Student: The target is peptide methionine sulfoxide reductase MsrA from Thermoplasmata: MRTAEEGSLKEIYLAGGCFWGVQKAMSLLDGVVETECGYANGDPHLTPDYLLVCSGKYGYAETVKVIYDPNKADLYKILKAFFMIIDPTKLNRQGNDVGIQYRTGVYWTDDDSGKAVIDILSKLSERFDEFYTEALPLDNFTVAEEYHQKYLDRNPRGYCHISPMVMDEIGKI

The starting design is a 63-residue minibinder: QPTKRERRQRKAIRRLERMVAEQGLNLREKQMALAFRRAVEAADRTDDDDELDRLLEEILREV

In silico complex, binder last:
Amino acid sequence: MRTAEEGSLKEIYLAGGCFWGVQKAMSLLDGVVETECGYANGDPHLTPDYLLVCSGKYGYAETVKVIYDPNKADLYKILKAFFMIIDPTKLNRQGNDVGIQYRTGVYWTDDDSGKAVIDILSKLSERFDEFYTEALPLDNFTVAEEYHQKYLDRNPRGYCHISPMVMDEIGKI
Amino acid sequence: QPTKRERRQRKAIRRLERMVAEQGLNLREKQMALAFRRAVEAADRTDDDDELDRLLEEILREV
């Protein structure tokens, strides 16, 4: 049952490697209303599909669109959870998933979100010698094929680069 | 509303997912994506459930 009808929902776009695991993790957060797997911030002249993105030639990142109710979860909570499931010190990979489509990033569609993302990530980056997670506006987003959506809900033992221990911790936030 | 063709394709996807689970396979994203694409193509070739299952078994042997 939805209670977010009385307030404006917010959105943030999270590239964290294979989007099956990222979508699952974000869906566990109280306050997250909806999630979608897609392809973001690649060549704006194309309409990507999985195979085009997998080529690595056109700059798309596997990305999860997150719609959230700001009365139940703020952006800080969402980004805290996100950085529990990604390694920001890895360039163009997460776990065993290697390629530009598996790079990490936080992409925004409004100025207030962008200011918050920049502030949070600049402070977080001080804790690392290398920090590759992008902080950029969303330039484009194409929804991924239906069979990618909610994959780990339908296939709970399916491939996931996120450890079960971390996934359990996400569910407790 | 999904068409008859789209319903058959969705059925094929779900049957493939069930086979993966029953066989204990832990396929990576690219393997599953290619298998899904081939399952959609199989659904376009046949309305016969037994032939569909045979085609899906072939797909999983090739991943």

How does it sit on the target?

Tutor: All structures and binding effects here are computed, not measured. The binder's first helix lies against target E146, Y147, R154 and N155. A loop passes target N96, D97 and Y159. The second helix reaches in among target C18, W20, Y50 and Y102, then runs past L51, Y147 and Y151. This design is our first incumbent.

Student: In the binder's second helix, E29 touches target C18, W20 and Y50 and hydrogen-bonds to Y50 and Y102, while binder F36 rests on target Y147 and Y151. Is E29Y+F36Q worse at binding than the incumbent?

Tutor: Yes, it is predicted to be far worse, with no reliable placement on the target. Losing either the glutamate's hydrogen bonds or the ring's packing could be responsible.

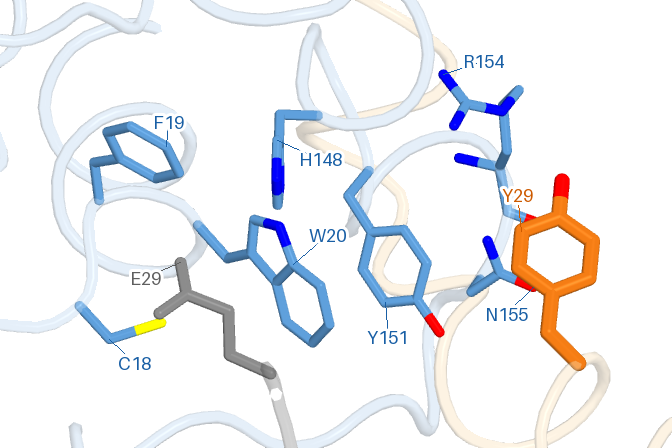
E29Y overlaid on the incumbent's pose, with the old side chain gray, the new one orange, and target residues including C18, W20 and Y151 blue. Throughout, dashed lines are the polar contacts of just the one model drawn; the text follows the consensus of the predictions, so the two can differ.

Student: Binder R37, in the same helix, leans on target L51. Does R37A leave binding better or worse?

Tutor: Far worse in the prediction, and the docking becomes uncertain. Alanine is probably too short to cover that leucine as arginine's long stem does.

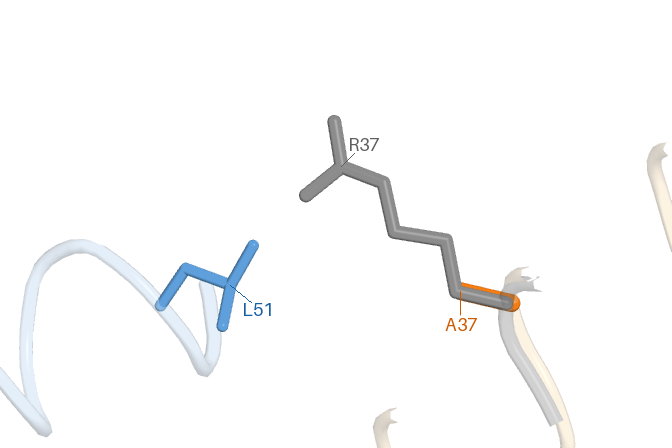
R37A superimposed on the incumbent beside target L51.

Student: In the first helix, binder E17 forms a salt bridge with target R154 and both touches and hydrogen-bonds to N155. Is binding impaired by E17D?

Tutor: Yes, predicted binding is severely impaired, and no dependable complex emerges. Aspartate keeps the charge but is one carbon shorter, which suggests that reach matters.

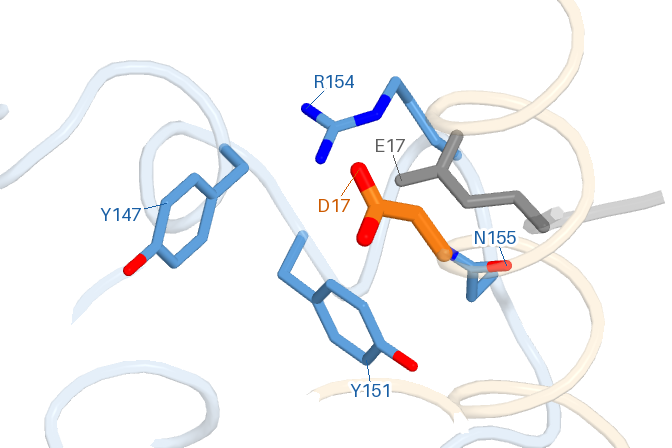
E17D on the incumbent's pose, near target R154 and N155.

Student: Could E29L, replacing the glutamate that hydrogen-bonds to target Y50 and Y102, weaken the interaction?

Tutor: Yes, it is expected to weaken it greatly, leaving the binder's position unresolved. Leucine might seem suited to aromatic surroundings, but it cannot accept hydrogen bonds from tyrosine hydroxyls, a likely cost.

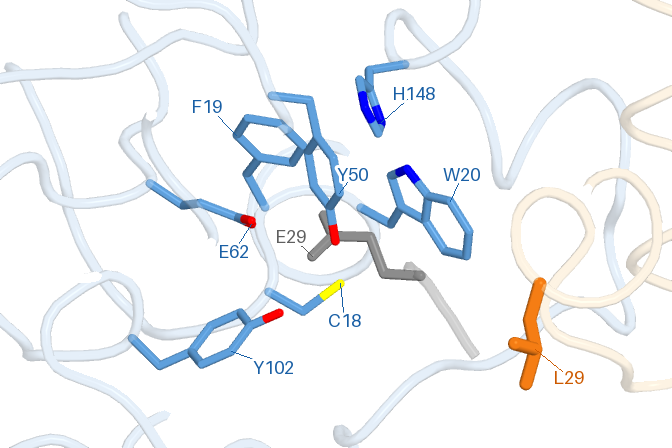
E29L overlaid among target W20, Y50, E62 and Y102.

Student: Binder E29 also sits near the like charge of target E62. Is E29M likely to gain or lose affinity?

Tutor: It is predicted to lose a great deal, with no trustworthy bound arrangement. Removing the repulsion apparently cannot repay the lost hydrogen bonds, even with a flexible side chain.

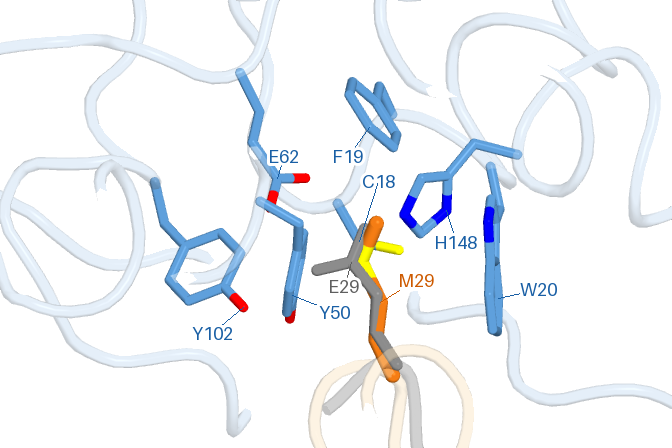
E29M with target C18, W20, Y50, E62 and Y102.

Student: In the binder's loop, R28 touches target N96 and Y159, hydrogen-bonds to the N96 backbone and forms a salt bridge with D97. Is R28E a worse binder than the incumbent?

Tutor: Yes, far worse as modelled, and its placement is unclear. A negative charge here plausibly repels target D97.

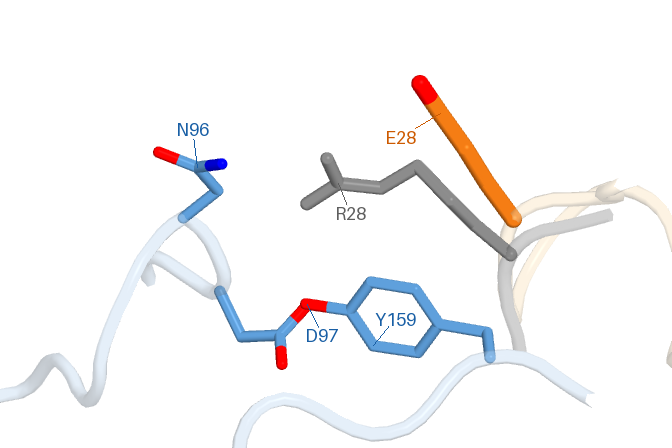
R28E set on the incumbent's pose beside target N96, D97 and Y159.

Student: Binder F36 lies against target Y147 and Y151. Tell me whether F36Y makes binding better or worse.

Tutor: Much worse, by prediction, with no settled pose to inspect. The only addition is a hydroxyl, so this spot may tolerate extra length or polarity poorly.

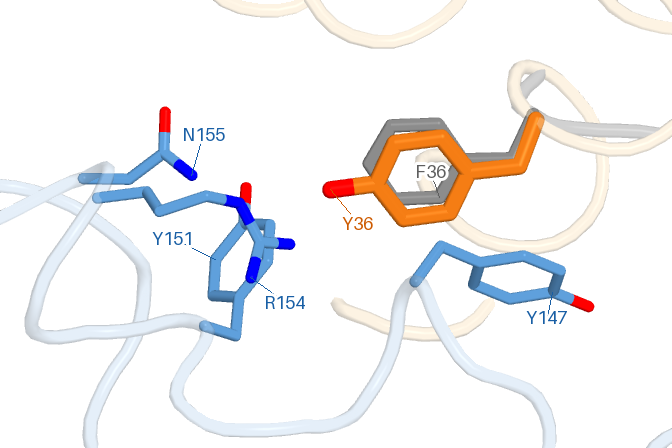
F36Y superimposed near target Y147, Y151, R154 and N155.

Student: Binder L27, in the loop, only grazes target W20 and Y159, while F36 has its target partners Y147 and Y151. Does L27M+F36M impair binding?

Tutor: Yes, computed binding falls sharply, and the complex is too uncertain to read. With both substitutions made together, this variant cannot assign the loss to either.

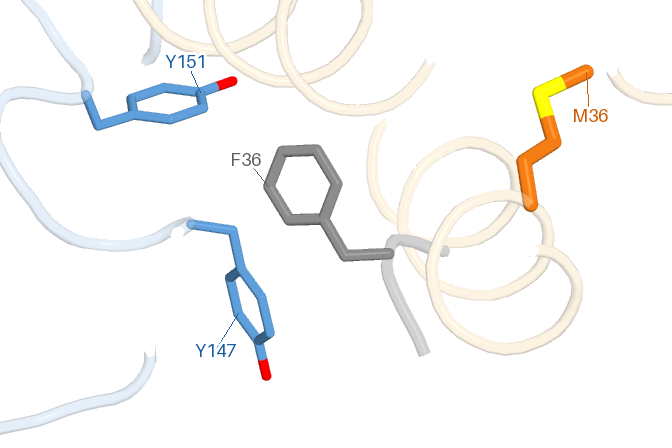
F36M overlaid against target Y147 and Y151.

Student: Binder E29 bonds to target Y50 and Y102 near E62, and binder R37 covers target L51. Could reversing both charges with E29R+R37E weaken the interaction?

Tutor: Yes, it is predicted to weaken it, though less drastically than the earlier variants. R29 forms a salt bridge with target E62, touches C18, W20, Y50 and Y159, and hydrogen-bonds to Y50 but not Y102. Binder E37 still covers target L51 and hydrogen-bonds to Y147, but approaches the negative E145. Binder V40 gains contact with target Y147, while binder N26 and R28 lose their hydrogen bonds to the target backbone. The lost bonds and new repulsion may outweigh the gains.

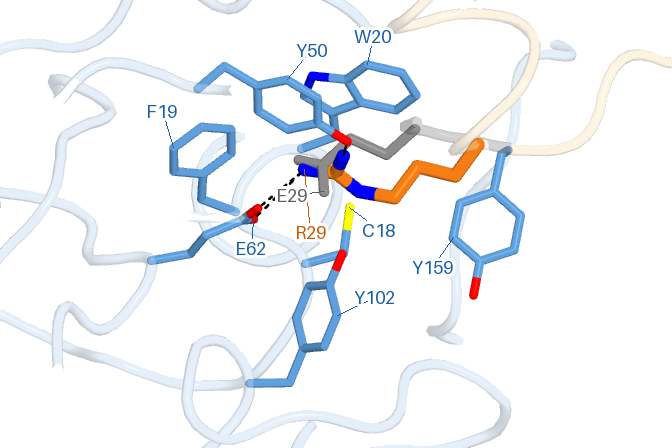
E29R among target W20, Y50, E62, Y102 and Y159.

Student: Binder A33, in the second helix, sits against target Y50. Would A33L gain or lose affinity?

Tutor: A large loss is expected, and no convincing fit appears. The helix probably passes too close to that tyrosine to accommodate leucine.

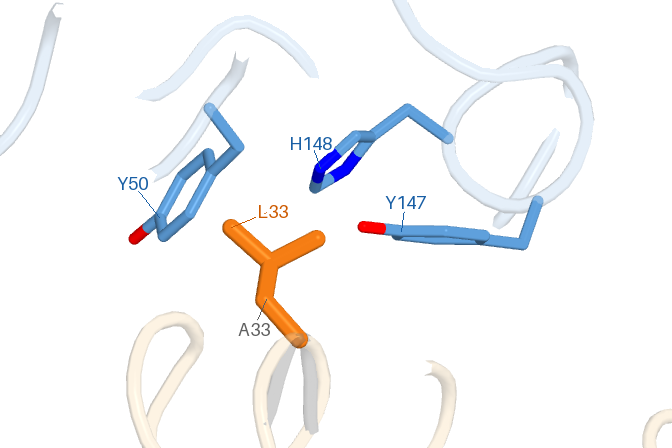
A33L on the incumbent's pose, with target Y50, Y147 and H148.

Student: Binder L27 makes only glancing contact with target W20 and Y159. Is L27Y worse than the incumbent?

Tutor: Yes, predicted binding is far worse, without a well-defined complex. Such faint contacts don't explain the loss.

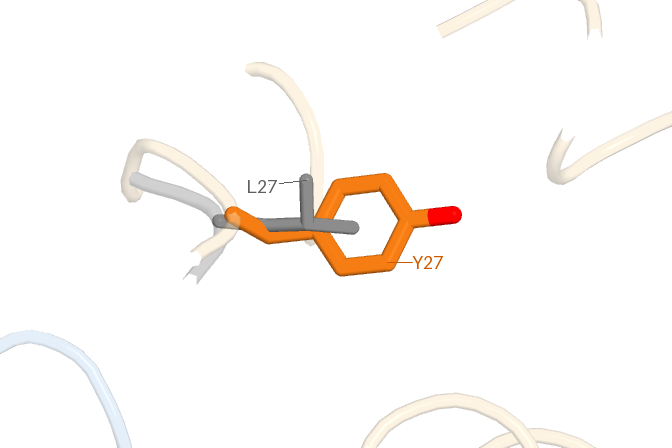
L27Y overlaid on the incumbent, with no target residue near enough to draw.

Student: Does E29V, at the position touching target C18, W20 and Y50, leave binding better or worse?

Tutor: Far worse in the model, with no credible docking. Like leucine and methionine, valine offers the tyrosine hydroxyls no good partner, which is probably their shared problem. The starting design remains the incumbent.

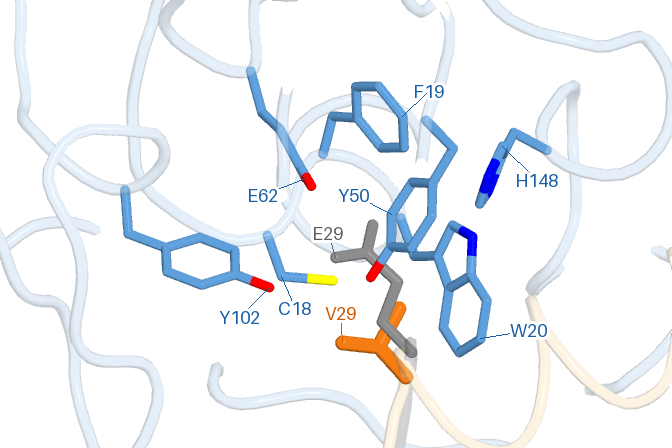
E29V superimposed among target C18, W20, Y50 and Y102.

Student: Binder R28 engages target N96, D97 and Y159. Is binding impaired by R28H?

Tutor: Not at all; predicted binding is enhanced, and this variant becomes the incumbent. H28 keeps only the contact with target Y159, while binder R37 gains a salt bridge with target D49. Arginine's polar contacts thus look dispensable. A smaller, mostly neutral residue may let the binder settle better without the repulsion glutamate would bring.

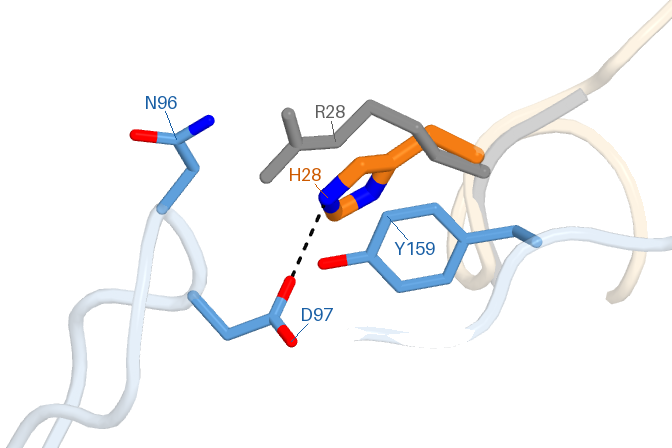
R28H beside target N96, D97 and Y159.

Student: With H28 in place, could E17L, replacing the partner of target R154 and N155, weaken the interaction?

Tutor: Yes, it is expected to weaken it greatly, and the binding geometry is unresolved. Leucine can supply neither the salt bridge nor the hydrogen bond, the likely cause.

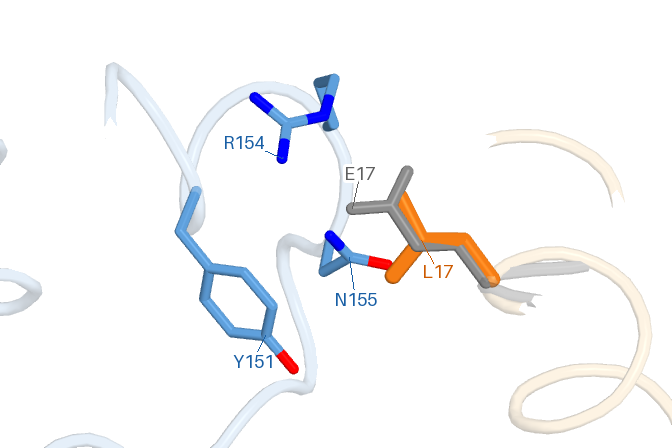
E17L overlaid near target Y151, R154 and N155.

Student: Binder E17 still pairs with target R154 and N155 in this incumbent. Is E17D likely to gain or lose affinity here?

Tutor: It is again predicted to lose heavily, with no reliable pose. The same result in both backgrounds supports the idea that the charge needs glutamate's length.

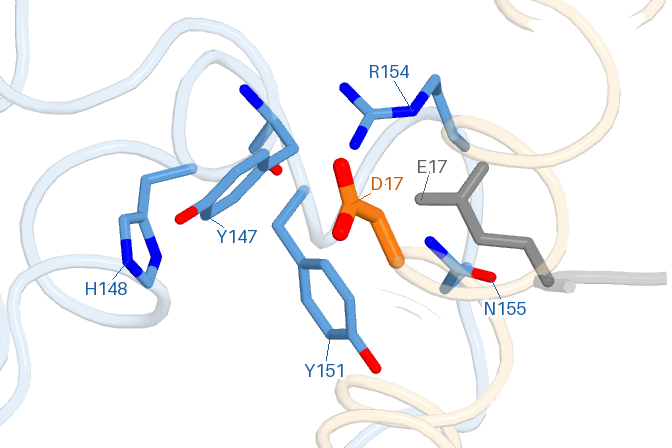
E17D on the incumbent's pose, beside target Y147, Y151, R154 and N155.

Student: Binder R10, in the first helix, lies against target E146 and forms a salt bridge with it. Is R10N worse at binding?

Tutor: Yes, far worse by prediction, and the binder cannot be placed with confidence. Short, neutral asparagine presumably cannot replace that charge pairing.

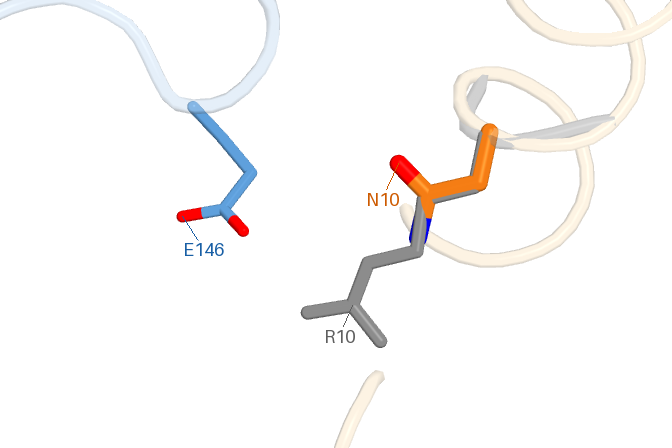
R10N next to target E146.

Student: Binder A21, in the first helix, scarcely reaches target R157, and binder H28 rests on target Y159. Is binding better or worse with A21D+H28N?

Tutor: Far better, as computed, so both substitutions enter the incumbent. D21 forms a salt bridge with target R157, while N28 only brushes target W20 and Y159. The new charge pair is a plausible contributor, but neither substitution is tested alone, so the credit stays with the pair.

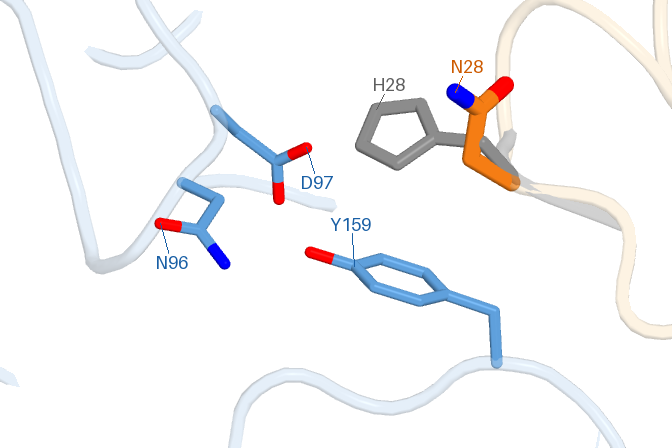
H28N with target N96, D97 and Y159.

Student: In that design, binder E17 retains its links to target R154 and N155. Does E17N impair binding?

Tutor: Yes, modelled binding is badly impaired, with no clear bound position. Asparagine can hydrogen-bond, but lacks both the charge and the reach this position seems to need.

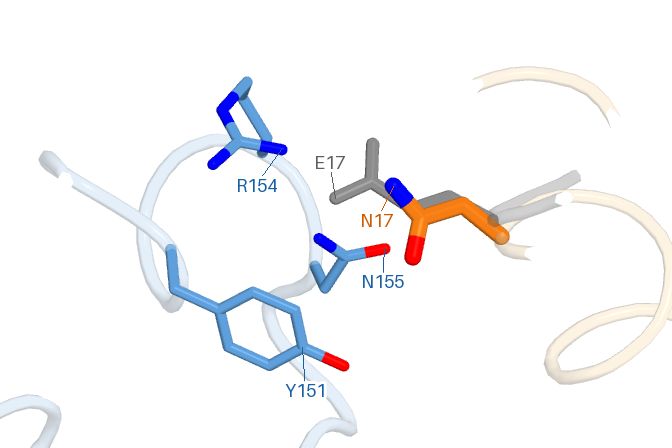
E17N near target Y151, R154 and N155.

Student: Binder F36 still contacts target Y147 and Y151. Could F36M by itself weaken the interaction?

Tutor: Unlikely; it is predicted to strengthen it, and this variant becomes the incumbent. M36 keeps both tyrosine contacts and also reaches target W20. Binder E29 gains packing against target Y102 and Y159, though binder K30 loses contact with target Y50. A flexible nonpolar chain may fit this aromatic surface better than a rigid ring. The loss with L27M+F36M may therefore stem from L27M, although the backgrounds also differ.

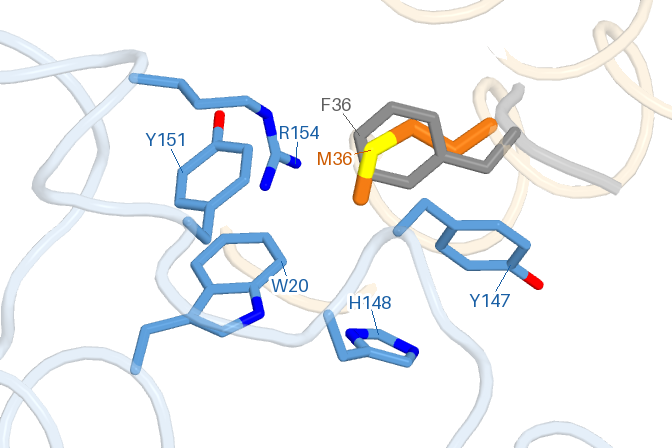
F36M among target W20, Y147 and Y151.

Student: Which design is best overall?

Tutor: This incumbent, which carries A21D+R28N+F36M relative to the start. Its predicted binding is far better than the starting design's, and its interface is modelled with confidence. Its sequence is: QPTKRERRQRKAIRRLERMVDEQGLNLNEKQMALAMRRAVEAADRTDDDDELDRLLEEILREV

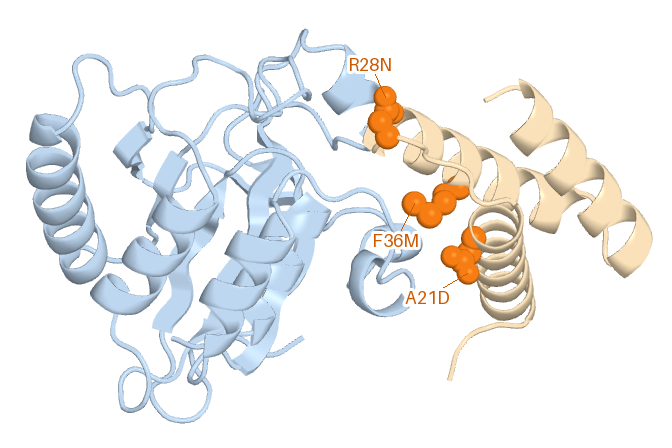
The whole final complex, with the target pale blue, the binder pale orange and the side chains that differ from the start as orange spheres.

Student: What does this target want from a binder?

Tutor: Along the binder's first helix, the predictions favor complementary charges: R10 for target E146, and E17 for target R154 and N155, where even aspartate falls short. Binder D21, facing target R157, is favored in combination with N28.

In the second helix, they favor glutamate at 29 to hydrogen-bond with target Y50 and Y102, despite nearby E62. They prefer a small residue at 33 against target Y50, methionine at 36 against target W20, Y147 and Y151, and a long side chain such as arginine at 37 over target L51. Binder I13, K30, M32 and V40 add packing, though their preferences are untested.

In the binder's loop, the predictions favor keeping L27 and placing a smaller, uncharged polar residue at 28. They argue against an acid at 28, nonpolar replacements at 17 or 29, bulk at 33, tyrosine at 36, and shortening the side chains at 10, 17 or 37.